# Side-chain swaps in a minibinder against a viral poly [ADP-ribose] polymerase-like protein

The target is the putative poly [ADP-ribose] polymerase-like 100L of Invertebrate iridescent virus 6.

Target sequence: MDNLKEEETNEINYIIDQLQKLNKKFKIYTVQRFKEEEPFNKYISESVSKKTRLLIHGTRCSSVIPILQTGLKIRPSTSVHFSGKVYGEGNYFSEHVQKSLNYTGWDNDQILLIYEVHVGNEYIYEGWYNGDRGIKLNYNELLQNGYNSTYVKAGNGLQNSEIISYNEDQSKIKYIIHITK

Starting minibinder: SRRERALKNIEFLRKLINSIEDPEARKQFLEMLDEAGEDEDDAYFVLKQMFSHLKNSKQKFLEIKDPELHIKPTPLNIN

Modelled complex:
Amino acid sequence: MDNLKEEETNEINYIIDQLQKLNKKFKIYTVQRFKEEEPFNKYISESVSKKTRLLIHGTRCSSVIPILQTGLKIRPSTSVHFSGKVYGEGNYFSEHVQKSLNYTGWDNDQILLIYEVHVGNEYIYEGWYNGDRGIKLNYNELLQNGYNSTYVKAGNGLQNSEIISYNEDQSKIKYIIHITK
Amino acid sequence: SRRERALKNIEFLRKLINSIEDPEARKQFLEMLDEAGEDEDDAYFVLKQMFSHLKNSKQKFLEIKDPELHIKPTPLNIN
């Protein structure tokens, strides 16, 4: 058995456990956007760290179809309709189901998008400490300092952790969870 | 633009509906899509109904051939 497959099974089961503890009824679908595969594999192959995680992207219902059609895009800083730029321009993920549901709204049916994300060597951001940590939270600065992603720790004003990737090739969709009740 | 986004949603959903194997179901989904028009909530509803069809029928997967997309139920242990 491949260690990566075993780790993925554990990670999806952790998400399932969270849903069950919230008394949610749901169905899980495997999703593969083949256009994402080669760029993702290439990005990982060129990175020193091969570490990946299954993480949740919570988004509004109106974004689900565009994401399935064209992929999860990193928006420019000049966009007026984004909430996930506090820790740099990137794609924002959660390890917690409840936090992700806050982004989807509270409709009867909700969809969670589950991504495999190359986190690599993580830059641990502890929040409110004075921000002179020596790097800017952007792709070029993080890469120059040997980091592939940011892990923002809960605490110091942030209720839940967040994970940020700064290159669209660092992630690919793996599952959709349709929460029916 | 909002209209451009809505037209792309319709195109995506039409391609996905074309993968439905049951001709009567496929026809019904196309009719639902036509009624949805440019309404984003109705388009999202069509997508959710396609997931239900995938789970509740003999259909093994949904797909789009270009760009290639596959969606199928998972055998993960779910209670």

All structures and all shifts in binding described here are computed predictions, and none has been checked by experiment.

Step 1. The binder swap N79Q leaves predicted affinity about the same, so the starting design remains the running best. N79, the last residue of the chain, only grazes target Q20. Glutamine offers the same amide on a longer side chain, yet finds no steady partner.

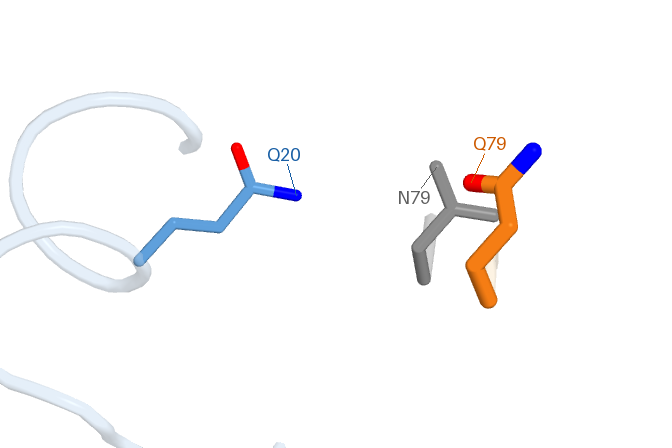
N79Q near target Q20, with the old side chain in gray, the new one in orange and the target in blue. Throughout, dashed lines are the polar contacts of just the one model drawn; the description keeps to bonds found in a majority of the models.

Step 2. With K8Q, the design is predicted to bind about as well as before, and the swap is not kept. K8, in the binder's first helix, makes a backbone hydrogen bond with target Q69, whereas glutamine merely brushes that residue. The bond appears to contribute little.

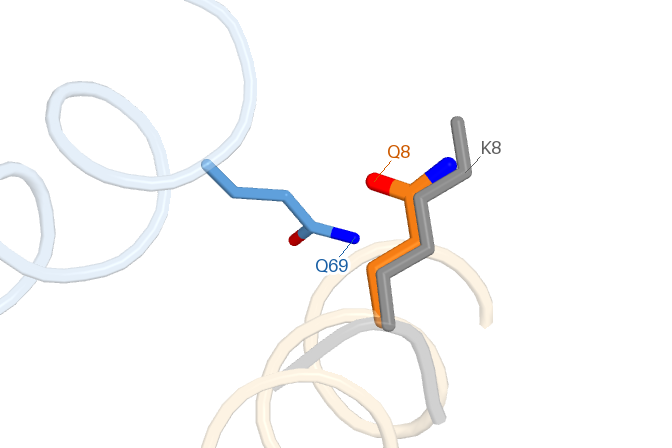
K8Q beside target Q69.

Step 3. Under E68W/T74M, predicted affinity falls sharply, and both swaps are dropped. Binder W68 keeps the backbone pairing and packing with target F34 and adds contact with Q32. Binder M74 keeps its backbone bond to target I28 and spreads onto I12, T30 and Y175. Meanwhile, binder H70, K72 and L76 lose their packing on target F34, T30 and I12, respectively. The larger side chains may gain contacts at their neighbors' expense, though neither can be blamed alone.

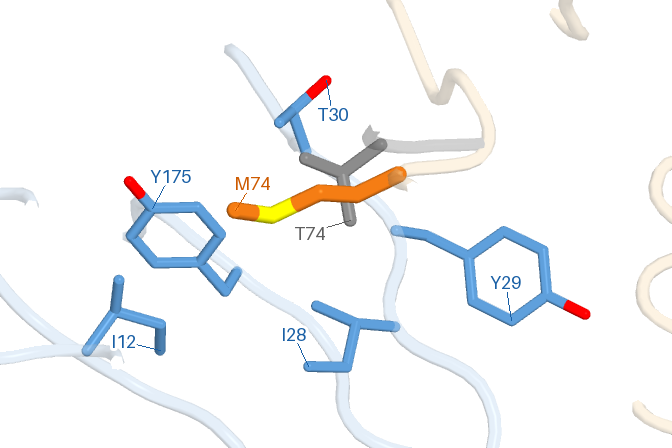
T74M among target I12, I28, Y29, T30 and Y175.

Step 4. E68K raises predicted affinity slightly and gives a new running best. Glutamate and lysine both pack against target F34 and pair with its backbone, so the contacts do not explain the gain. Shedding a negative charge from this binder loop is one possible cause.

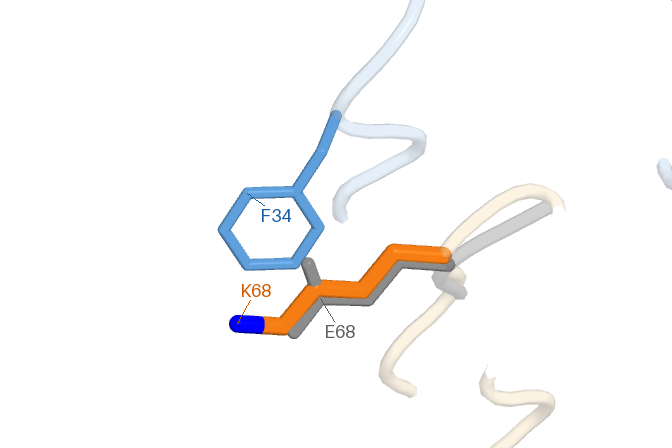
E68K next to target F34.

Step 5. N77P makes no appreciable difference to predicted binding and is set aside. Neither asparagine nor proline holds a steady target contact in this comparison. Proline restricts the backbone and removes its amide hydrogen, which this part of the binder's tail seems to tolerate.

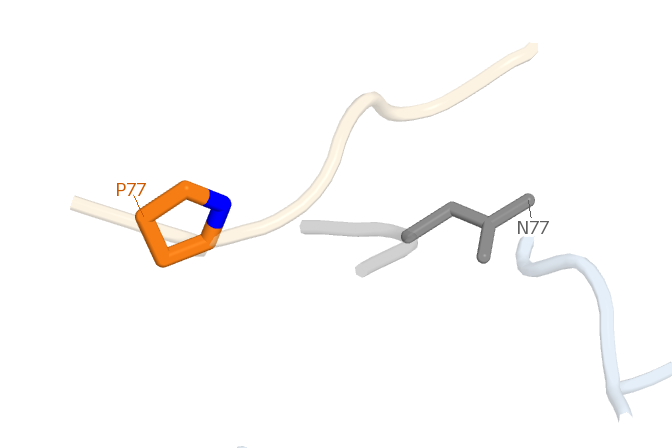
N77P, with the old binder laid onto the new pose and no target residue near enough to draw.

Step 6. The pair K8G/N9S is predicted to bind much like the running best, which stays in place. Binder G8 still makes the backbone hydrogen bond with target Q69, and binder S9 rests on target I65 as the asparagine does. Both contacts survive the trimming, suggesting that neither needs the original side chain.

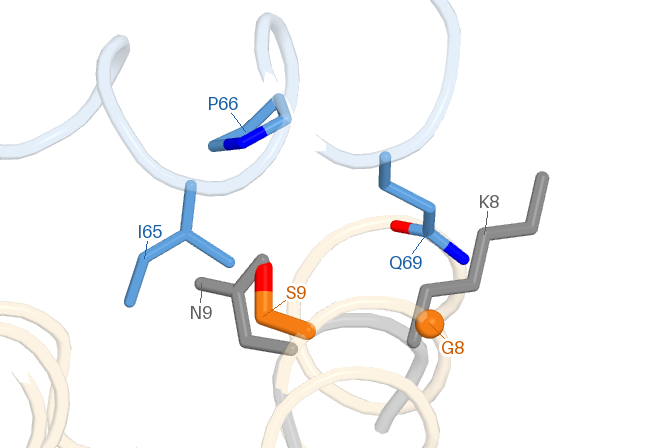
K8G/N9S facing target I65, P66 and Q69.

Step 7. F12S is predicted to bind far worse and is rejected. The ring of binder F12 lies against target I65, L68 and Q69, a largely hydrophobic patch on a helix. With serine, the binder cannot be placed reliably on the target, so no new contacts can be described. A small polar group probably cannot replace the nonpolar surface that the ring buries.

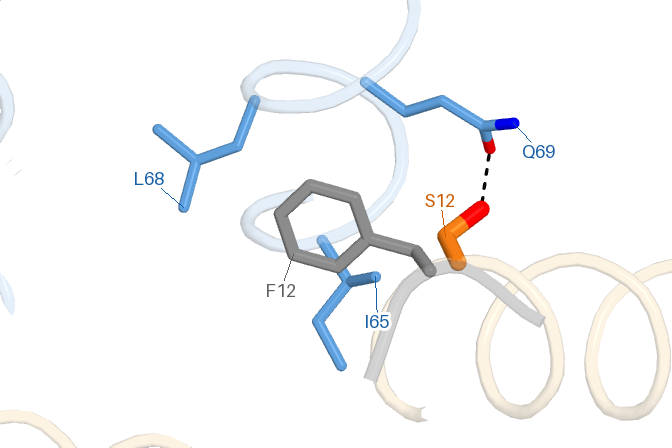
F12S with target I65, L68 and Q69.

Step 8. Predicted affinity falls with H70Y/T74I, and the running best is unchanged. Binder Y70 copies the histidine, pairing with the backbone of target Q32 and leaning on F34. Binder I74 retains its contacts with target I28 and also reaches L4, Y29, T30 and Y175. As in step 3, binder K72 loses its packing on target T30, and binder L76 on target I12. The repetition hints that a larger, nonpolar residue at 74 unsettles the segment, but the swap at 70 may share the cost.

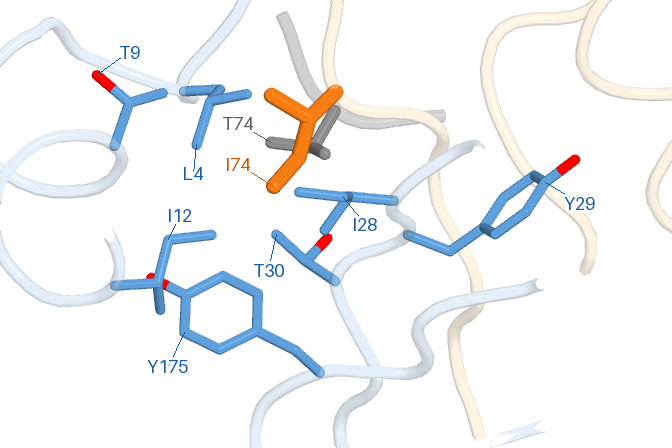
T74I surrounded by target L4, T9, I12, I28, Y29, T30 and Y175.

Step 9. D42K/A43L is predicted to bind slightly better, and both swaps join E68K in the running best. They lie in the binder's third helix, where position 42 has no steady target contact and position 43 only skims target I65, before and after. Farther off, binder K72 gains a salt bridge to target D2, and binder T74 gains hydrogen bonds to target T30. The benefit may be indirect and cannot be assigned to either swap.

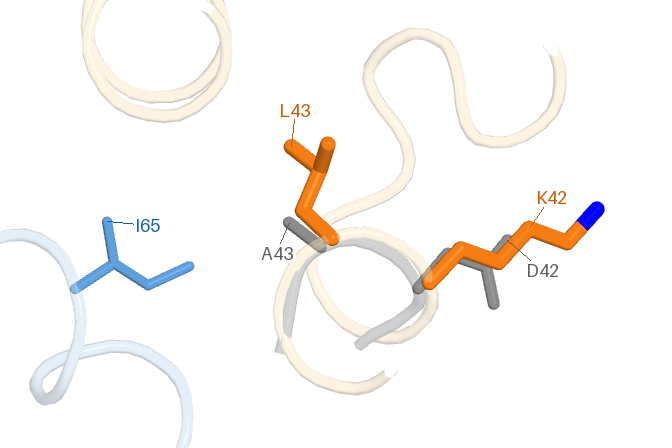
D42K/A43L near target I65.

Step 10. L54H brings a large fall in predicted affinity and is discarded. Binder L54, in the third helix, sits against the ring of target Y29, while histidine makes no lasting contact. Other contacts of the helix shift too: binder L47 moves from target I65 to I111, and binder K48 loses its salt bridge to target D109. Leucine's hydrophobic contact plausibly helps seat the whole helix.

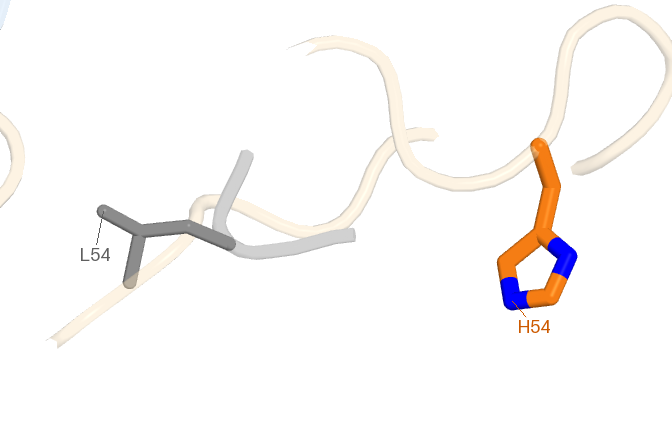
L54H, with the old binder superimposed on the new pose and no target residue within drawing range.

Step 11. The F51W variant is predicted to bind worse and is not carried forward. Binder F51 fits against target Y29, I111 and I176 and makes a backbone hydrogen bond with Y29. Tryptophan keeps most of this but trades target I111 for L68 and H178, and the salt bridge from binder K72 to target D2 disappears. The indole may be too bulky for this hydrophobic site.

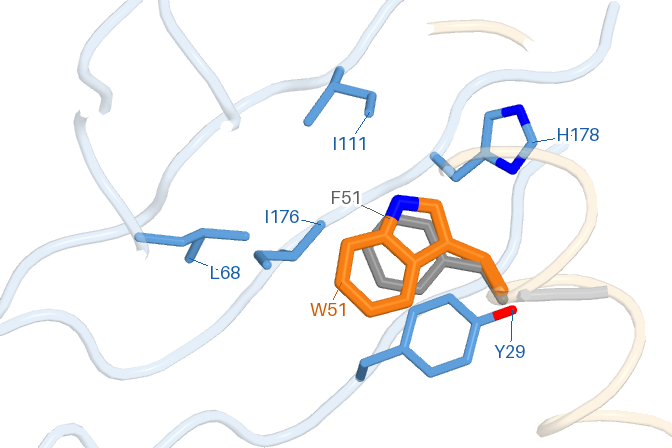
F51W among target Y29, L68, I111, I176 and H178.

Step 12. On its own, N9S leaves predicted affinity essentially level, and the asparagine stays. Either residue touches target I65, in agreement with step 6. Binder K48 loses its salt bridge to target D109 at no evident cost, so that loss alone is unlikely to account for step 10.

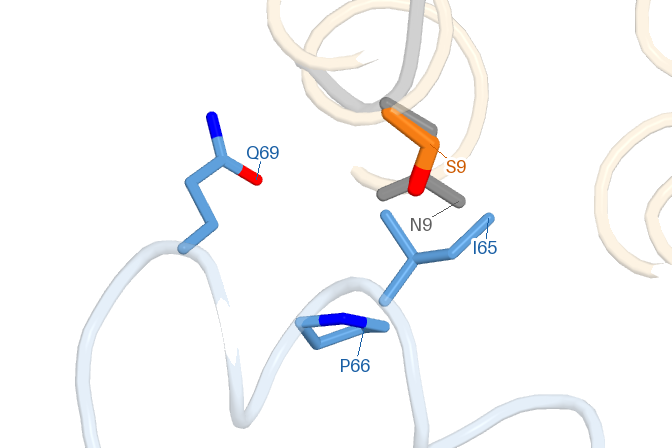
N9S beside target I65, P66 and Q69.

Step 13. With L69V, predicted affinity falls steeply, so the running best keeps leucine. Both residues contact target R33 from the binder strand that pairs with a target strand. Elsewhere, binder K8, K72 and T74 lose polar links to target Q69, D2 and T30, respectively. Valine is shorter and branches closer to the backbone, which might alter how the strand sits, but the local contacts do not explain so large an effect.

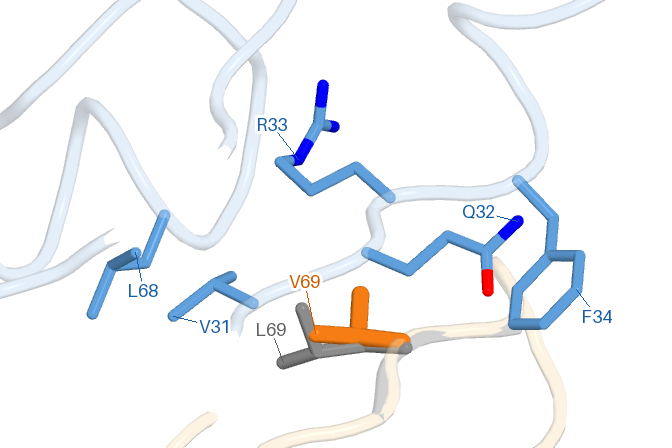
L69V with target V31, Q32, R33, F34 and L68.

Step 14. K8A has little effect on predicted binding and is not adopted. Alanine gives up lysine's backbone hydrogen bond and scarcely meets target Q69. The links from binder K72 to target D2 and from binder T74 to the backbone of target T30 also vanish. The same losses accompany L69V, which suggests that its penalty has another source.

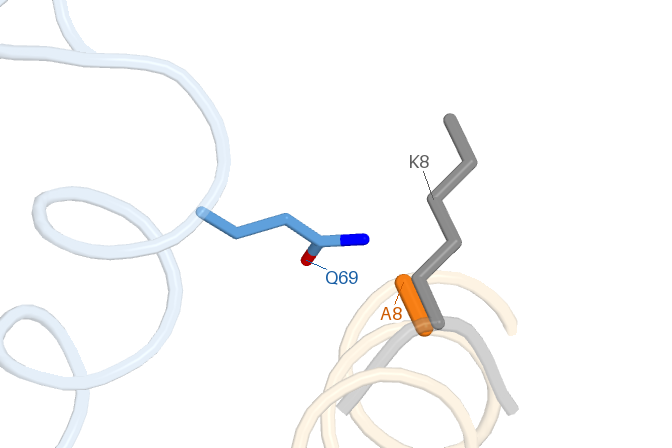
K8A next to target Q69.

Step 15. Predicted affinity rises with F51L/K55A, and this variant becomes the running best. Binder L51 preserves the backbone hydrogen bond and packing with target Y29, and exchanges I111 and I176 for H178. Binder K55 touches target K27 and Y29, whereas alanine touches only Y29. A compact residue at 51 may fit more easily, and removing a positive charge beside target K27 may relieve repulsion. Neither swap is tested alone, so the credit belongs to the pair.

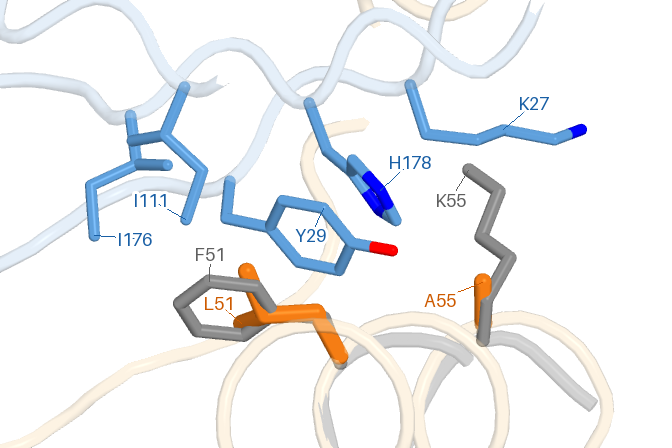
F51L/K55A against target K27, Y29, I111, I176 and H178.

Step 16. N9D is predicted to bind neither better nor worse, and the running best stands. Aspartate lies against target I65 just as the similarly shaped asparagine does. Together with the serine variants, this suggests that binder position 9 accepts small polar residues, whether neutral or acidic.

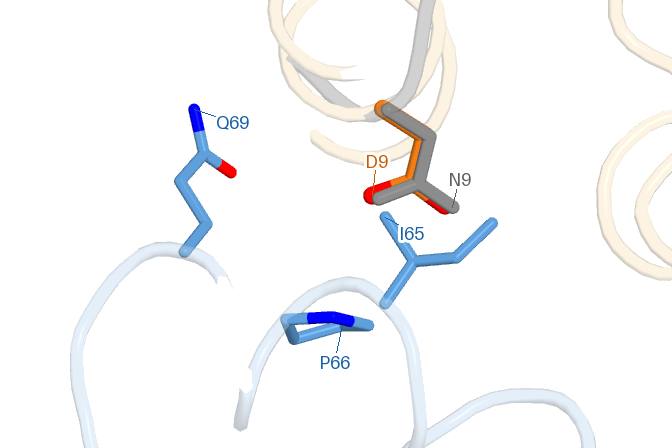
N9D near target I65, P66 and Q69.

Step 17. For R5M/I71W, predicted binding is far worse, and neither swap is retained. Binder M5 contacts target P66 as the arginine does. Binder I71 rests on target Y29 and V31, while tryptophan keeps V31 but leaves Y29 for L68 and I176. The strand pairing also slips: binder H70 takes over the backbone bond to target F34 from binder K68, and binder K72 bonds to target Q32. A bulky ring forcing this change of register is a plausible cause, although I71W is not isolated.

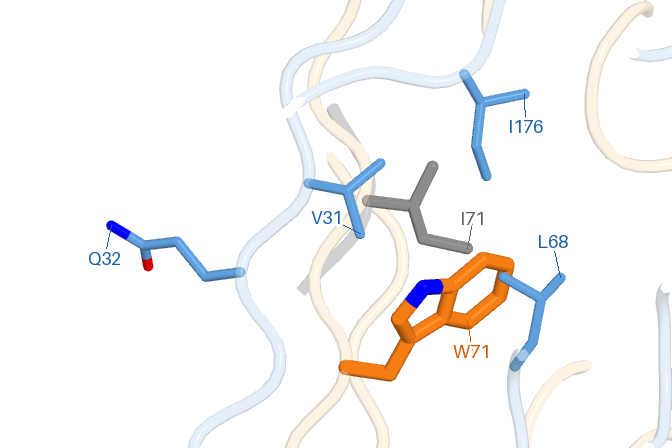
I71W with target V31, Q32, L68 and I176, the old binder laid onto the new pose.

Step 18. Predicted affinity holds steady with K68V, and lysine is retained. Valine makes the same backbone pairing and packing with target F34. A positive charge therefore seems unnecessary here, consistent with the small gain in step 4 coming from the removal of glutamate.

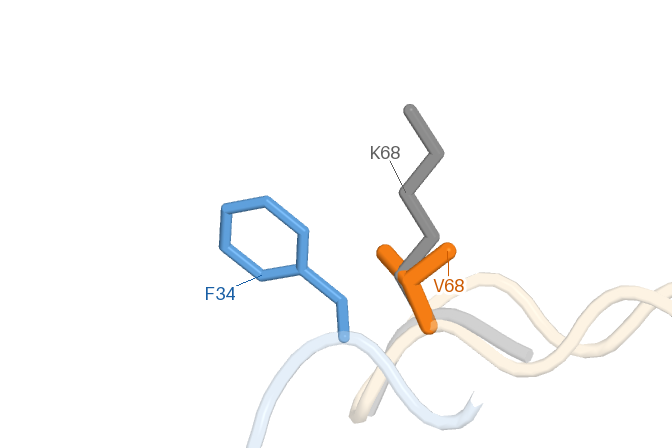
K68V beside target F34.

Step 19. K68F/L76V is predicted to bind about as well as the running best and does not replace it. Binder F68 maintains both interactions with target F34. Binder L76 touches target I12 and Y175, while valine touches I12, I16 and I28. This hydrophobic patch appears able to accommodate either aliphatic side chain.

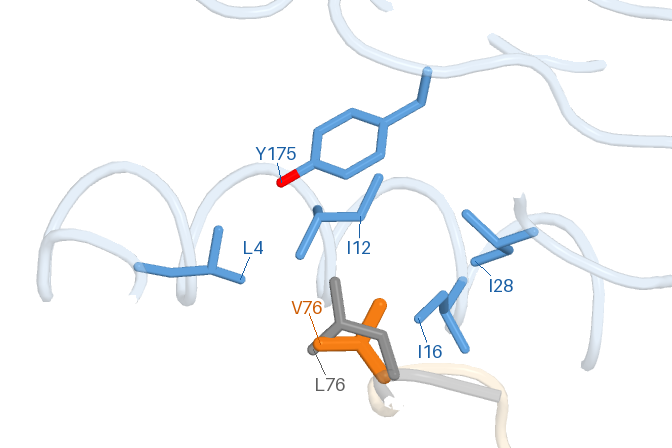
L76V among target L4, I12, I16, I28 and Y175.

The best design overall is that of step 15, carrying D42K/A43L/F51L/K55A/E68K. It is predicted to bind far better than the starting design, and its interface is modelled with confidence.

Final sequence: SRRERALKNIEFLRKLINSIEDPEARKQFLEMLDEAGEDEDKLYFVLKQMLSHLANSKQKFLEIKDPKLHIKPTPLNIN

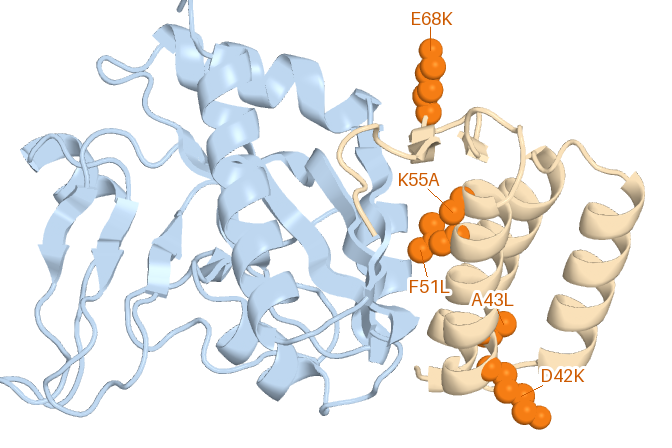
The whole final complex, with the target in pale blue, the binder in pale orange and the side chains that differ from the start as orange spheres.

The predictions favor a binder that covers the target's hydrophobic surface with helices and pairs an extended segment with its strand. On the helices, binder F12 supplies a large nonpolar face to target I65, L68 and Q69, and binder L54 an aliphatic contact to target Y29. Leucine at 51 together with alanine at 55 is also favored around target Y29. Binder L13, Y44, L47 and K48 complete the surface around target I65 and I111, though their preferences are untested.

In the extended segment, binder residues 68, 70, 72 and 74 pair through their backbones with target F34, Q32, T30 and I28. The favored design has leucine at 69 against target R33, isoleucine at 71 against target Y29 and V31, and threonine at 74. Lysine, valine and phenylalanine all appear acceptable at 68, as do leucine and valine at 76. Binder positions 8, 9, 77 and 79 are indifferent to the swaps tried.

The predictions argue against polar replacements at binder positions 12 and 54, valine at 69 and tryptophan at 51. On the weaker evidence of paired swaps, they also disfavor extra bulk at 71 and 74, where touching more of the target comes with a disturbed strand pairing or lost packing nearby.